Designing a minibinder against a WXG100 family protein

The target was a WXG100 family type VII secretion target from Streptosporangiaceae.

Target sequence: MSGPQDQVLIDWKSIRELAVLFDRLGDDVVRRKRAATSLGSAAGLVGGDEEGRAFAEWYTDGFDSLTGAMTRIAEKNFTWAGDLRDFDKLWDHLEHKIISTLPEIPDIPAPPIPQAPPRGVGA

Starting binder sequence: SDDDETESISFSASFEDGKWTMTLEIEIEINGLTFVITFTLDSLEDGDPIVTALLEVLDDDDNVLLEMTYIEDQELNSKSKITFYD

Predicted complex (target, then binder):
């Protein structure tokens, strides 16, 4: 019930748009990793005793593991973007091949007005 | 513009009985969509740490449109899944 008669859909018919989103997300994850780097510093969080040093090592190692994962997720997004673009080219090729195999019509009607998009395109 | 990117970085860490959990959450807004990425490092009491990530793409009503889960073990073997929602 997110509004009368509205369906919120991302137009996944455009694989190119999805690929762009994954590229932008990957770029933004890389930028956010840099912005988060100061959070990995344990300076000022610890005392000079044994417990403080042990906490600082654990905190730093854990944060390095998280930021390493951020890098690998960004790389995954770039890979998915590339795969989606390759799939989009294949899909476009198949569509053109199907259209070109239709019988030619000697009497070409006026093209229909493109006014029947899928319902539920959010906005 | 004054906020080209809406940035929210949230970090928490807990330590209990020799066990760590760290969570880093990033929220990014692009073209009316919100991307929320949650990274969780979990130090299990008898195992090496596990890193998971949850990515959600939300519309302006906070409905989840796309979800990606990612799990990585300490040998960097990974498993991921993408789910699309209507």
């Amino acid at each position: 019930m997110s509004g009368p008669q509205d369906q919120v859909l991302i137009d996944w018919k455009s694989i190119r748009e999805l690929a762009v989103l994954f590229d932008r997300l990957g770029d933004d994850v890389v930028r956010r990793k840099r912005a988060a780097t100061s959070l990995g510093s344990a300076a000022g969080l610890v005392g000079g005793d044994e417990e403080g040093r042990a906490f600082a090592e654990w905190y730093t190692d854990g944060f390095d593991s998280l930021t390493g994962a951020m890098t690998r997720i960004a790389e995954k997004n770039f890979t998915w973007a590339g795969d989606l673009r390759d799939f989009d080219k294949l899909w476009d090729h198949l569509e053109h091949k199907i259209i070109s195999t239709l019988p030619e019509i000697p009497d070409i009607p006026a093209p229909p007005i493109p006014q029947a998009p899928p319902r539920g395109v959010g906005a | 513009s004054d906020d080209d990117e809406t940035e929210s970085i949230s970090f928490s860490a807990s330590f209990e009985d020799g066990k760590w959990t760290m969570t880093l959450e990033i929220e990014i807004e692009i073209n009316g969509l919100t991307f929320v990425i949650t990274f969780t490092l979990d130090s299990l009491e008898d195992g090496d740490p596990i890193v998971t990530a949850l990515l959600e793409v939300l519309d302006d009503d906070d409905n989840v449109l796309l979800e990606m889960t990612y799990i990585e073990d300490q040998e960097l073997n990974s498993k991921s899944k993408i789910t699309f929602y209507d």

Every structure and outcome here was computed, so each verdict rests on a prediction rather than an assay.

Round 1. The F15Y/I30D variant was predicted to bind the target worse than the starting design. The swaps added a hydroxyl to binder Phe15 in the first strand and put a charge in place of Ile30 in the second. Neither design could be placed on the target with confidence, so contacts offered no explanation. The start remained the working design.

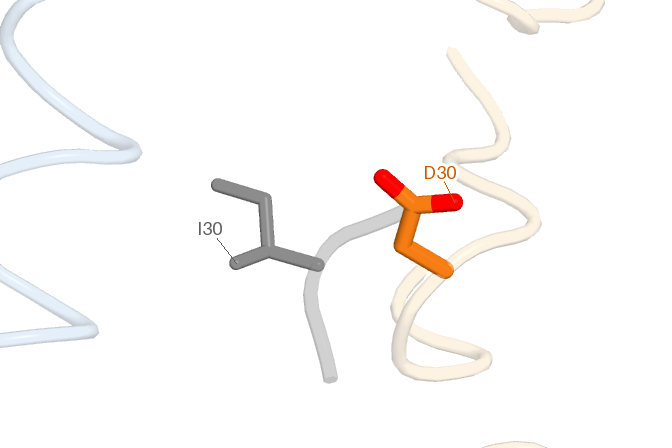
The I30D site, with no target residue near enough to draw; close-ups show old side chains in gray, new ones in orange and target residues in blue. Dashes in these pictures mark polar contacts in a single prediction; the text counts only contacts that most of the models share.

Round 2. What N31H/L41M did to predicted binding was weaken it. A loop asparagine of the binder became histidine, and Leu41 in its third strand became the more flexible methionine. The binding mode was still uncertain, leaving the loss unexplained, and both swaps were dropped.

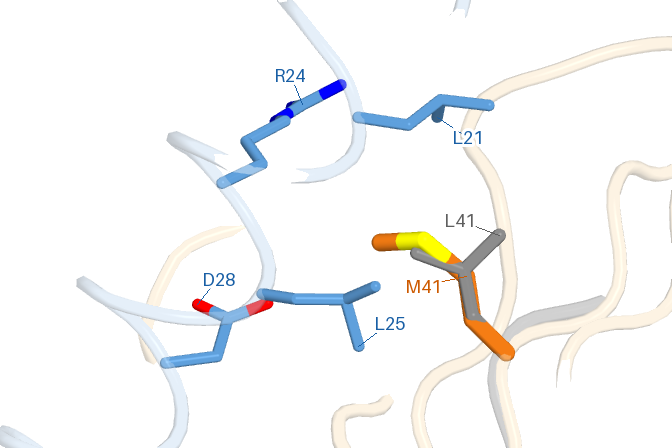
L41M, shown with target Leu21, Arg24, Leu25 and Asp28.

Round 3. In this binder, F39Q/L41Q reduced the computed binding. Two hydrophobic side chains on one face of the third strand became polar amides. This may have removed surface suited to burial, but no reliable complex was available to confirm it. The working design stayed unchanged.

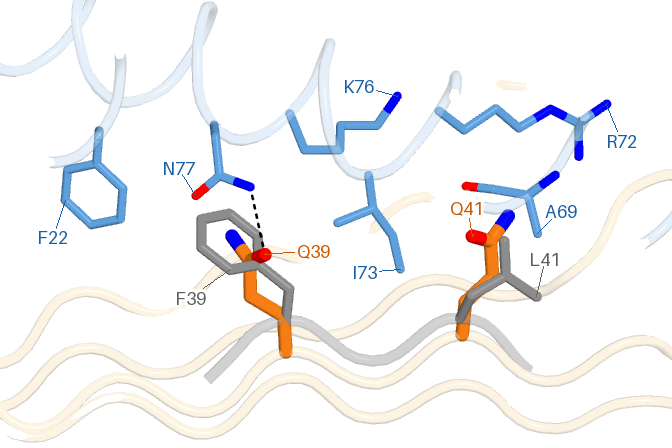
F39Q/L41Q, shown with target Phe22, Ala69, Arg72, Ile73, Lys76 and Asn77.

Round 4. With I30D/F84Y made, the binder was expected to bind worse. Both swaps added polarity, one in the second strand and one in the sixth. Again the placement was too doubtful to suggest a cause, and neither was kept.

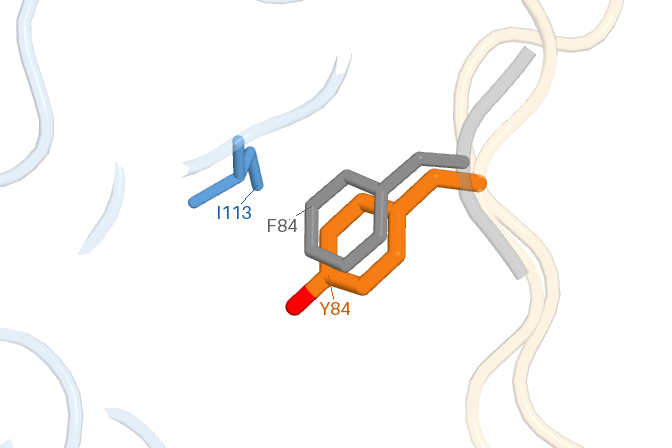
F84Y, shown with target Ile113.

Round 5. In predicted binding, the S43L/V57L/D86F variant was improved. The binder now took up a defined position, with Leu43 in its third strand grazing target Trp58, Leu57 in its fourth grazing target Leu21, and the terminal Phe86 grazing target Leu18. All three swaps added hydrophobic surface near nonpolar target residues, although such light contacts hardly explained the gain, and no single swap could be credited. This became the working design.

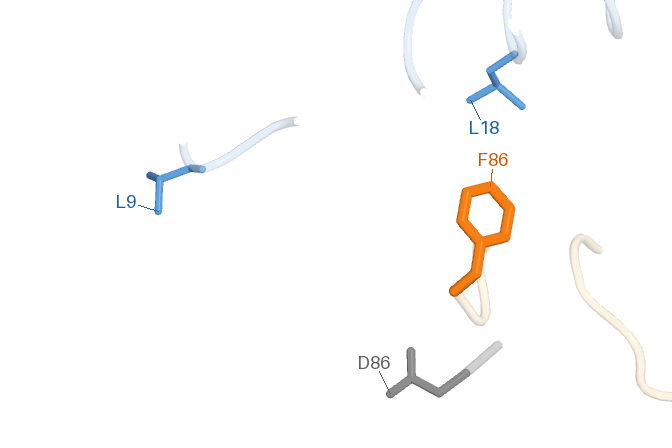
D86F, shown with target Leu9 and Leu18.

Round 6. The M22F/Y70F/S78I variant was predicted to bind far worse. Binder Met22, in the second strand, had nestled among target Trp58, Tyr59, Gly62, Phe63 and Leu66. Binder Tyr70 had rested on target Ile73, while binder Ser78 had only brushed target Lys76. After the swaps, no dependable binding mode remained. A rigid ring may have fitted poorly where methionine could bend, though the other two swaps could also have contributed. All were discarded.

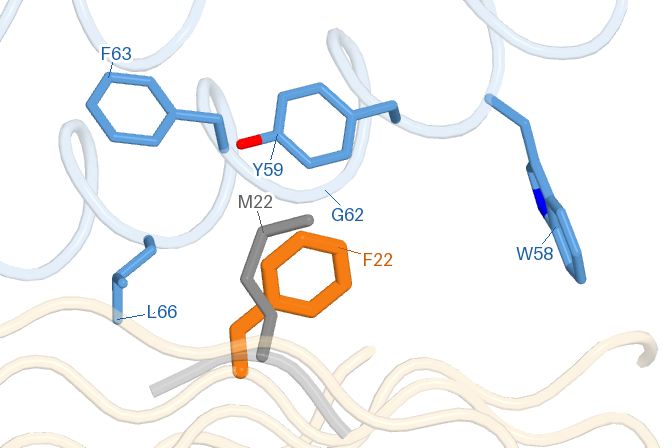
M22F, shown with target Trp58, Tyr59, Gly62, Phe63 and Leu66.

Round 7. The effect of I9M/W20G was to strengthen predicted binding. In the binder's first strand, Met9 kept isoleucine's contacts with target Ala35 and Ala36 but lost that with Arg32. In the second, Trp20 had lain against target Phe55 and Trp58, whereas glycine scarcely reached Trp58. Binder Phe15 now packed on both target rings, suggesting that removing the tryptophan had made room for it. The backbone of binder Ser8 also gained a hydrogen bond to target Arg32, while some third-strand packing was lost. Both swaps entered the working design.

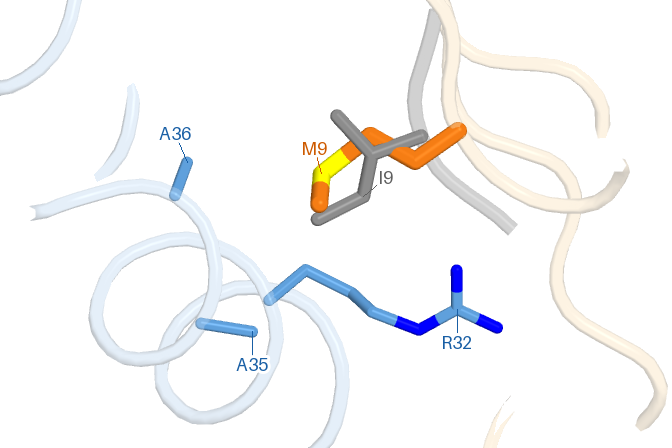
I9M, shown with target Arg32, Ala35 and Ala36.

Round 8. On this background, I30D/F84Y sharply reduced the modelled binding. Binder Asp30 formed a salt bridge with target Arg24 but gave up isoleucine's packing on Leu21 and Arg24. Binder Tyr84 kept phenylalanine's contact with target Leu18 and exchanged target Pro114 for Phe22. Elsewhere, binder Ser8 and Glu27 lost their hydrogen bonds to target Arg32, which paired with binder Glu7 instead, and binder Glu5 approached the like-charged target Asp28. The new salt bridges evidently did not offset the other changes, and the pair was set aside.

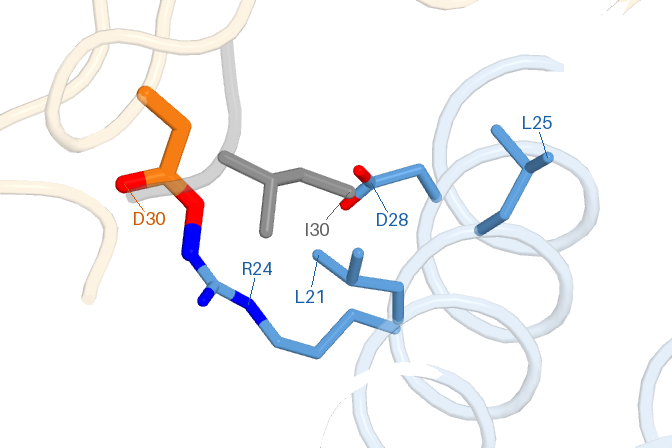
I30D, shown with target Leu21, Arg24, Leu25 and Asp28.

Round 9. Once M22I/E72V was made, the binder was expected to bind far worse. The shorter, branched Ile22 still touched target Tyr59 and Phe63 but no longer reached Trp58 or Gly62. In the binder's fifth strand, Val72 kept glutamate's contact with target Ala69 but could not form its salt bridge with target Arg72. The binder also shifted on the target. Either loss could have been responsible, and neither swap was retained.

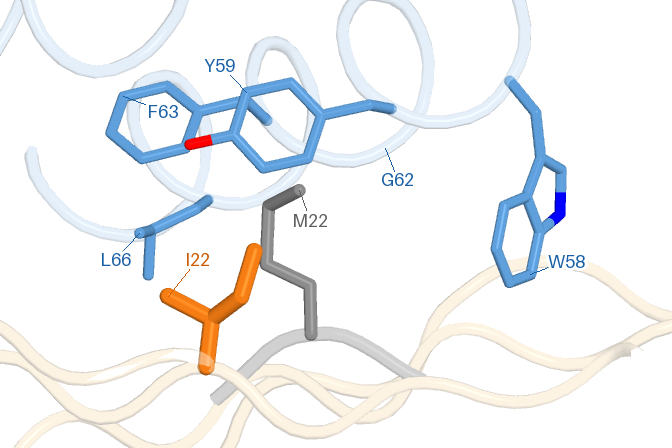
M22I, shown with target Trp58, Tyr59, Gly62, Phe63 and Leu66.

Round 10. As for computed binding, the I37Y/M68T variant was improved. In the binder's third strand, Ile37 had packed on target Leu25; tyrosine instead reached target Val29 and Ile73 and hydrogen-bonded to Asn77. A ring with a polar tip appeared well matched to this hydrophobic patch bordered by an amide. In the fifth strand, Thr68 kept methionine's contact with target Trp80 and traded Ile73 for Phe22. Binder Met9, Leu33 and Phe39 gained packing on target Arg32, Leu21 and Val29, respectively. The two swaps, whose effects were not separated, joined the working design.

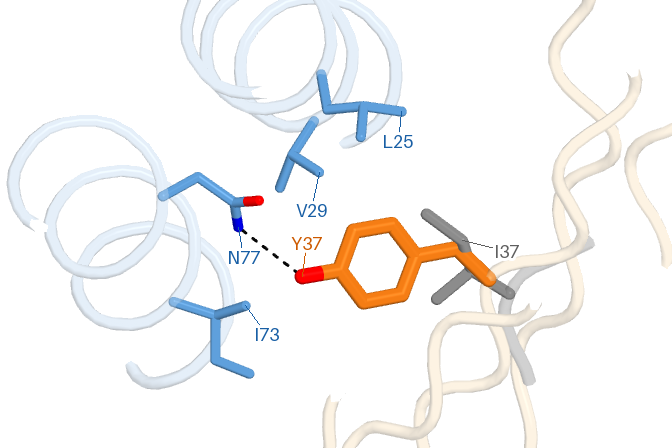
I37Y, shown with target Leu25, Val29, Ile73 and Asn77.

Round 11. The I30D/V51I variant was predicted to bind about as well as the working design. Binder Asp30 again paired with target Arg24, at the cost of packing on Leu21, Arg24 and Leu25. In the binder's fourth strand, the larger Ile51 added target Ser65 and Leu66 to valine's contact with Ala69. Gains and losses may have cancelled, and the result cautioned against blaming aspartate alone for round 8. Neither swap was carried forward.

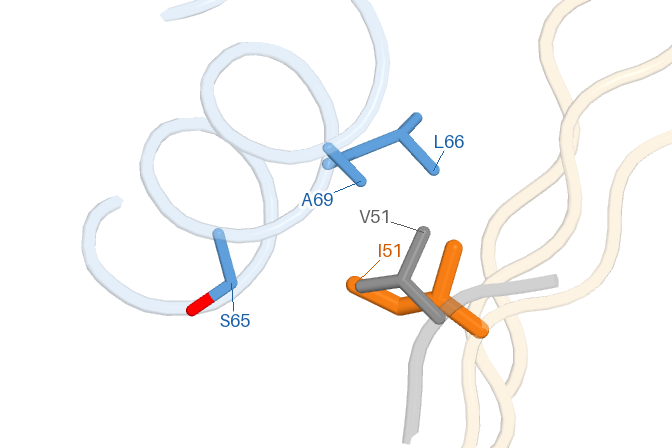
V51I, shown with target Ser65, Leu66 and Ala69.

Round 12. What F39M/T68V did to modelled binding was weaken it greatly. Binder Met39 kept phenylalanine's contacts with target Met70 and Ile73 and gained Leu66 and Ala69, but lost Val29. Binder Val68, though close to threonine in size, left target Phe22 and only skimmed Trp80. The hydrogen bond from binder Ser80 to target Lys76 also disappeared. Precise fit seemed to matter more here than hydrophobicity alone, and the working design stood.

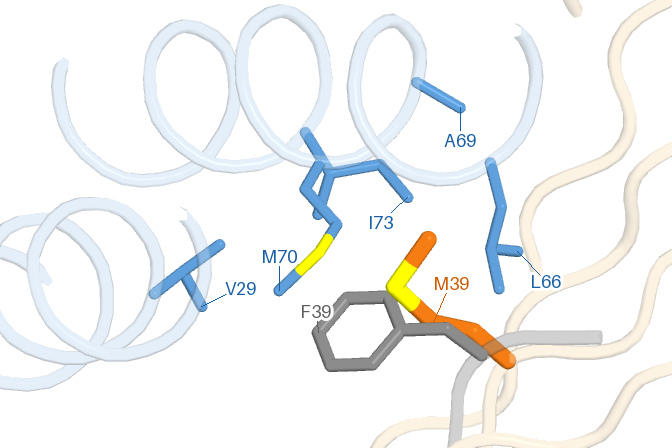
F39M, shown with target Val29, Leu66, Ala69, Met70 and Ile73.

Round 13. In this binder, L66Y/I82S greatly reduced the predicted binding. Tyr66, in the binder's fifth strand, packed on target Phe22 as leucine had. In the sixth strand, Ile82 had covered target Phe22 and Trp80, whereas the small, polar serine made no lasting contact. Uncovering those rings was the more apparent cause, although a cost from the tyrosine could not be excluded. Both swaps were dropped.

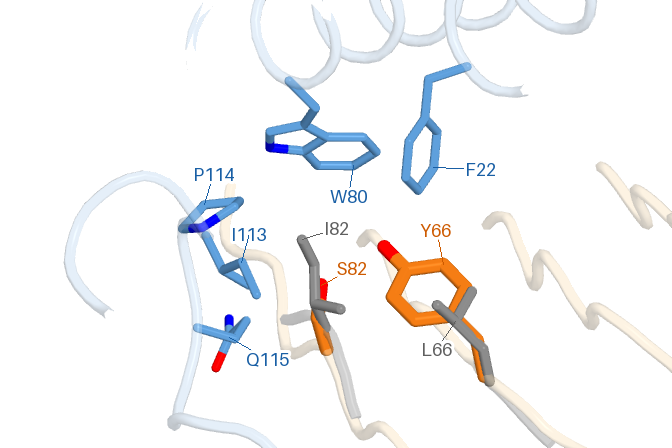
L66Y/I82S, shown with target Phe22, Trp80, Ile113, Pro114 and Gln115.

Round 14. With T6A/E72Y in place, the binder was expected to bind far worse. Thr6, in the binder's helix, had made only glancing contact with target Arg32, and alanine lost it. Binder Tyr72 still lay against target Arg72 but lacked the charge for glutamate's salt bridge, and binder Leu76 lost its hold on the same arginine. Together with round 9, this suggested that the ion pair mattered, although neither round isolated it. The variant was not kept.

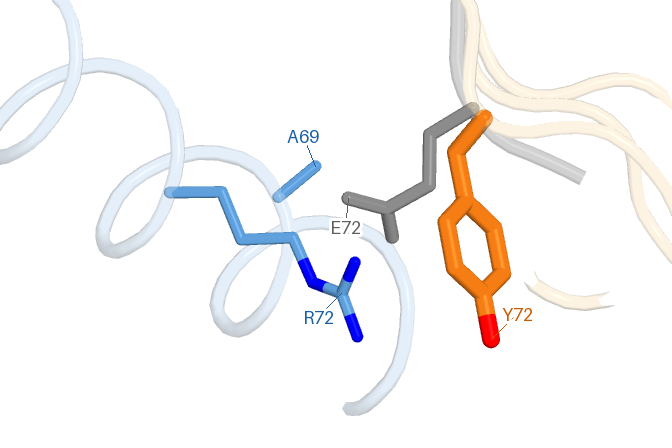
E72Y, shown with target Ala69 and Arg72.

Round 15. In predicted binding, the F11W/M22Y variant was severely impaired. Binder Phe11, in the first strand, had packed on target Leu39, Tyr59 and Phe63, sharing the last two with binder Met22. With both side chains enlarged, the binder could no longer be placed reliably. Crowding of this shared site was a plausible cause, and the swaps were discarded.

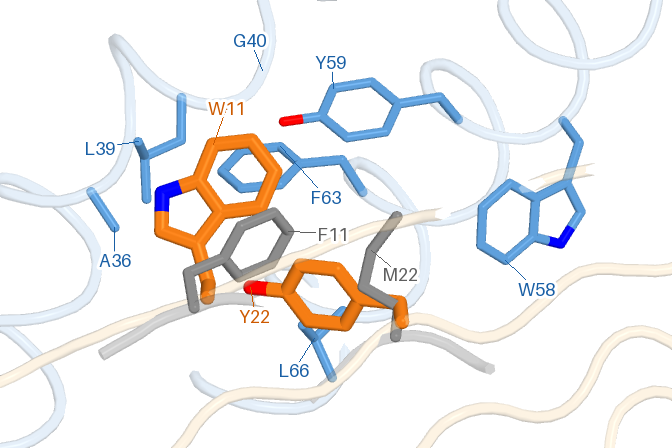
F11W/M22Y, shown with target Ala36, Leu39, Gly40, Trp58, Tyr59, Phe63 and Leu66.

Round 16. The Y37S/L43S variant was predicted to bind worse. Binder Ser37 made no stable contact, forfeiting tyrosine's packing on target Val29 and Ile73 and its hydrogen bond to Asn77. Binder Ser43 replaced leucine's packing on target Trp58 with a hydrogen bond. A hydroxyl on so short a side chain apparently could not substitute for the lost hydrophobic bulk, and neither swap was retained.

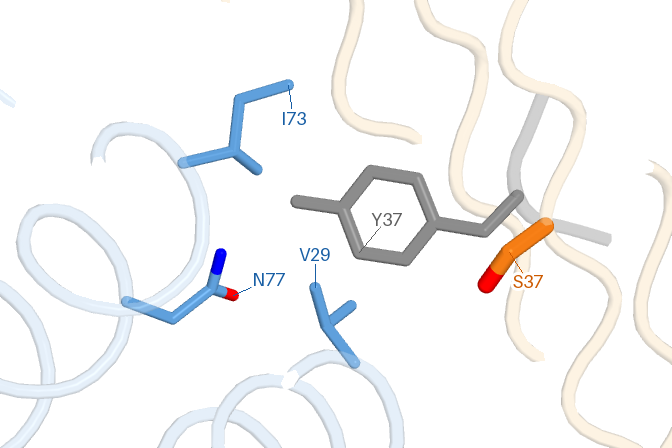
Y37S, shown with target Val29, Ile73 and Asn77.

The best design overall was that of round 10, carrying I9M/W20G/I37Y/S43L/V57L/M68T/D86F. It was predicted to bind far better than the start, through a confidently modelled interface.

Final binder sequence: SDDDETESMSFSASFEDGKGTMTLEIEIEINGLTFVYTFTLDLLEDGDPIVTALLELLDDDDNVLLETTYIEDQELNSKSKITFYF

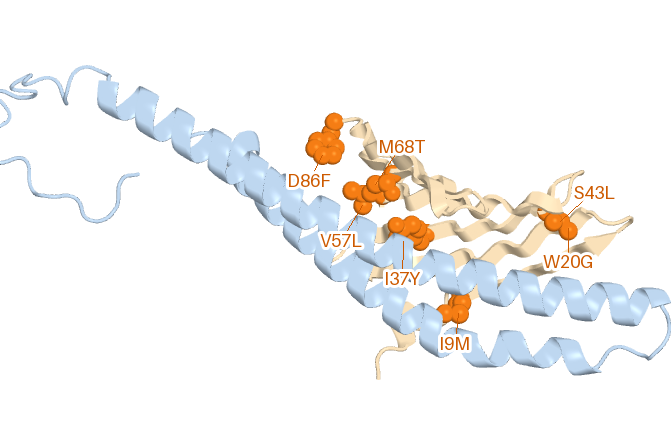
The whole final complex, with the target in pale blue, the binder in pale orange and side chains that differ from the start as orange spheres.

The predictions favored a broad, largely hydrophobic sheet laid across the target's helices. Around target Trp58, Tyr59 and Phe63, they favored a flexible methionine at binder position 22, phenylalanines at 11 and 15, leucine at 43 and little bulk at 20. Target Val29 and Ile73 were best served by aromatic rings at binder positions 37 and 39, with Tyr37 also reaching target Asn77. Target Phe22 and Trp80 were covered by binder Leu66, Thr68 and Ile82, and target Leu21 and Leu25 by binder Ile30 and Phe35. The favored polar contacts included an acid at binder position 72 opposite target Arg72, and hydrogen bonds from binder Ser80 to target Lys76 and from the binder's Glu27 backbone to target Arg32.

Since swaps were always made in groups, the warnings were inferences. The predictions argued against rings or a branched side chain at binder position 22, against serine at 37 or 82, and against removing the charge at 72. They also gave no reason to trade established hydrophobic packing for a new salt bridge or hydrogen bond.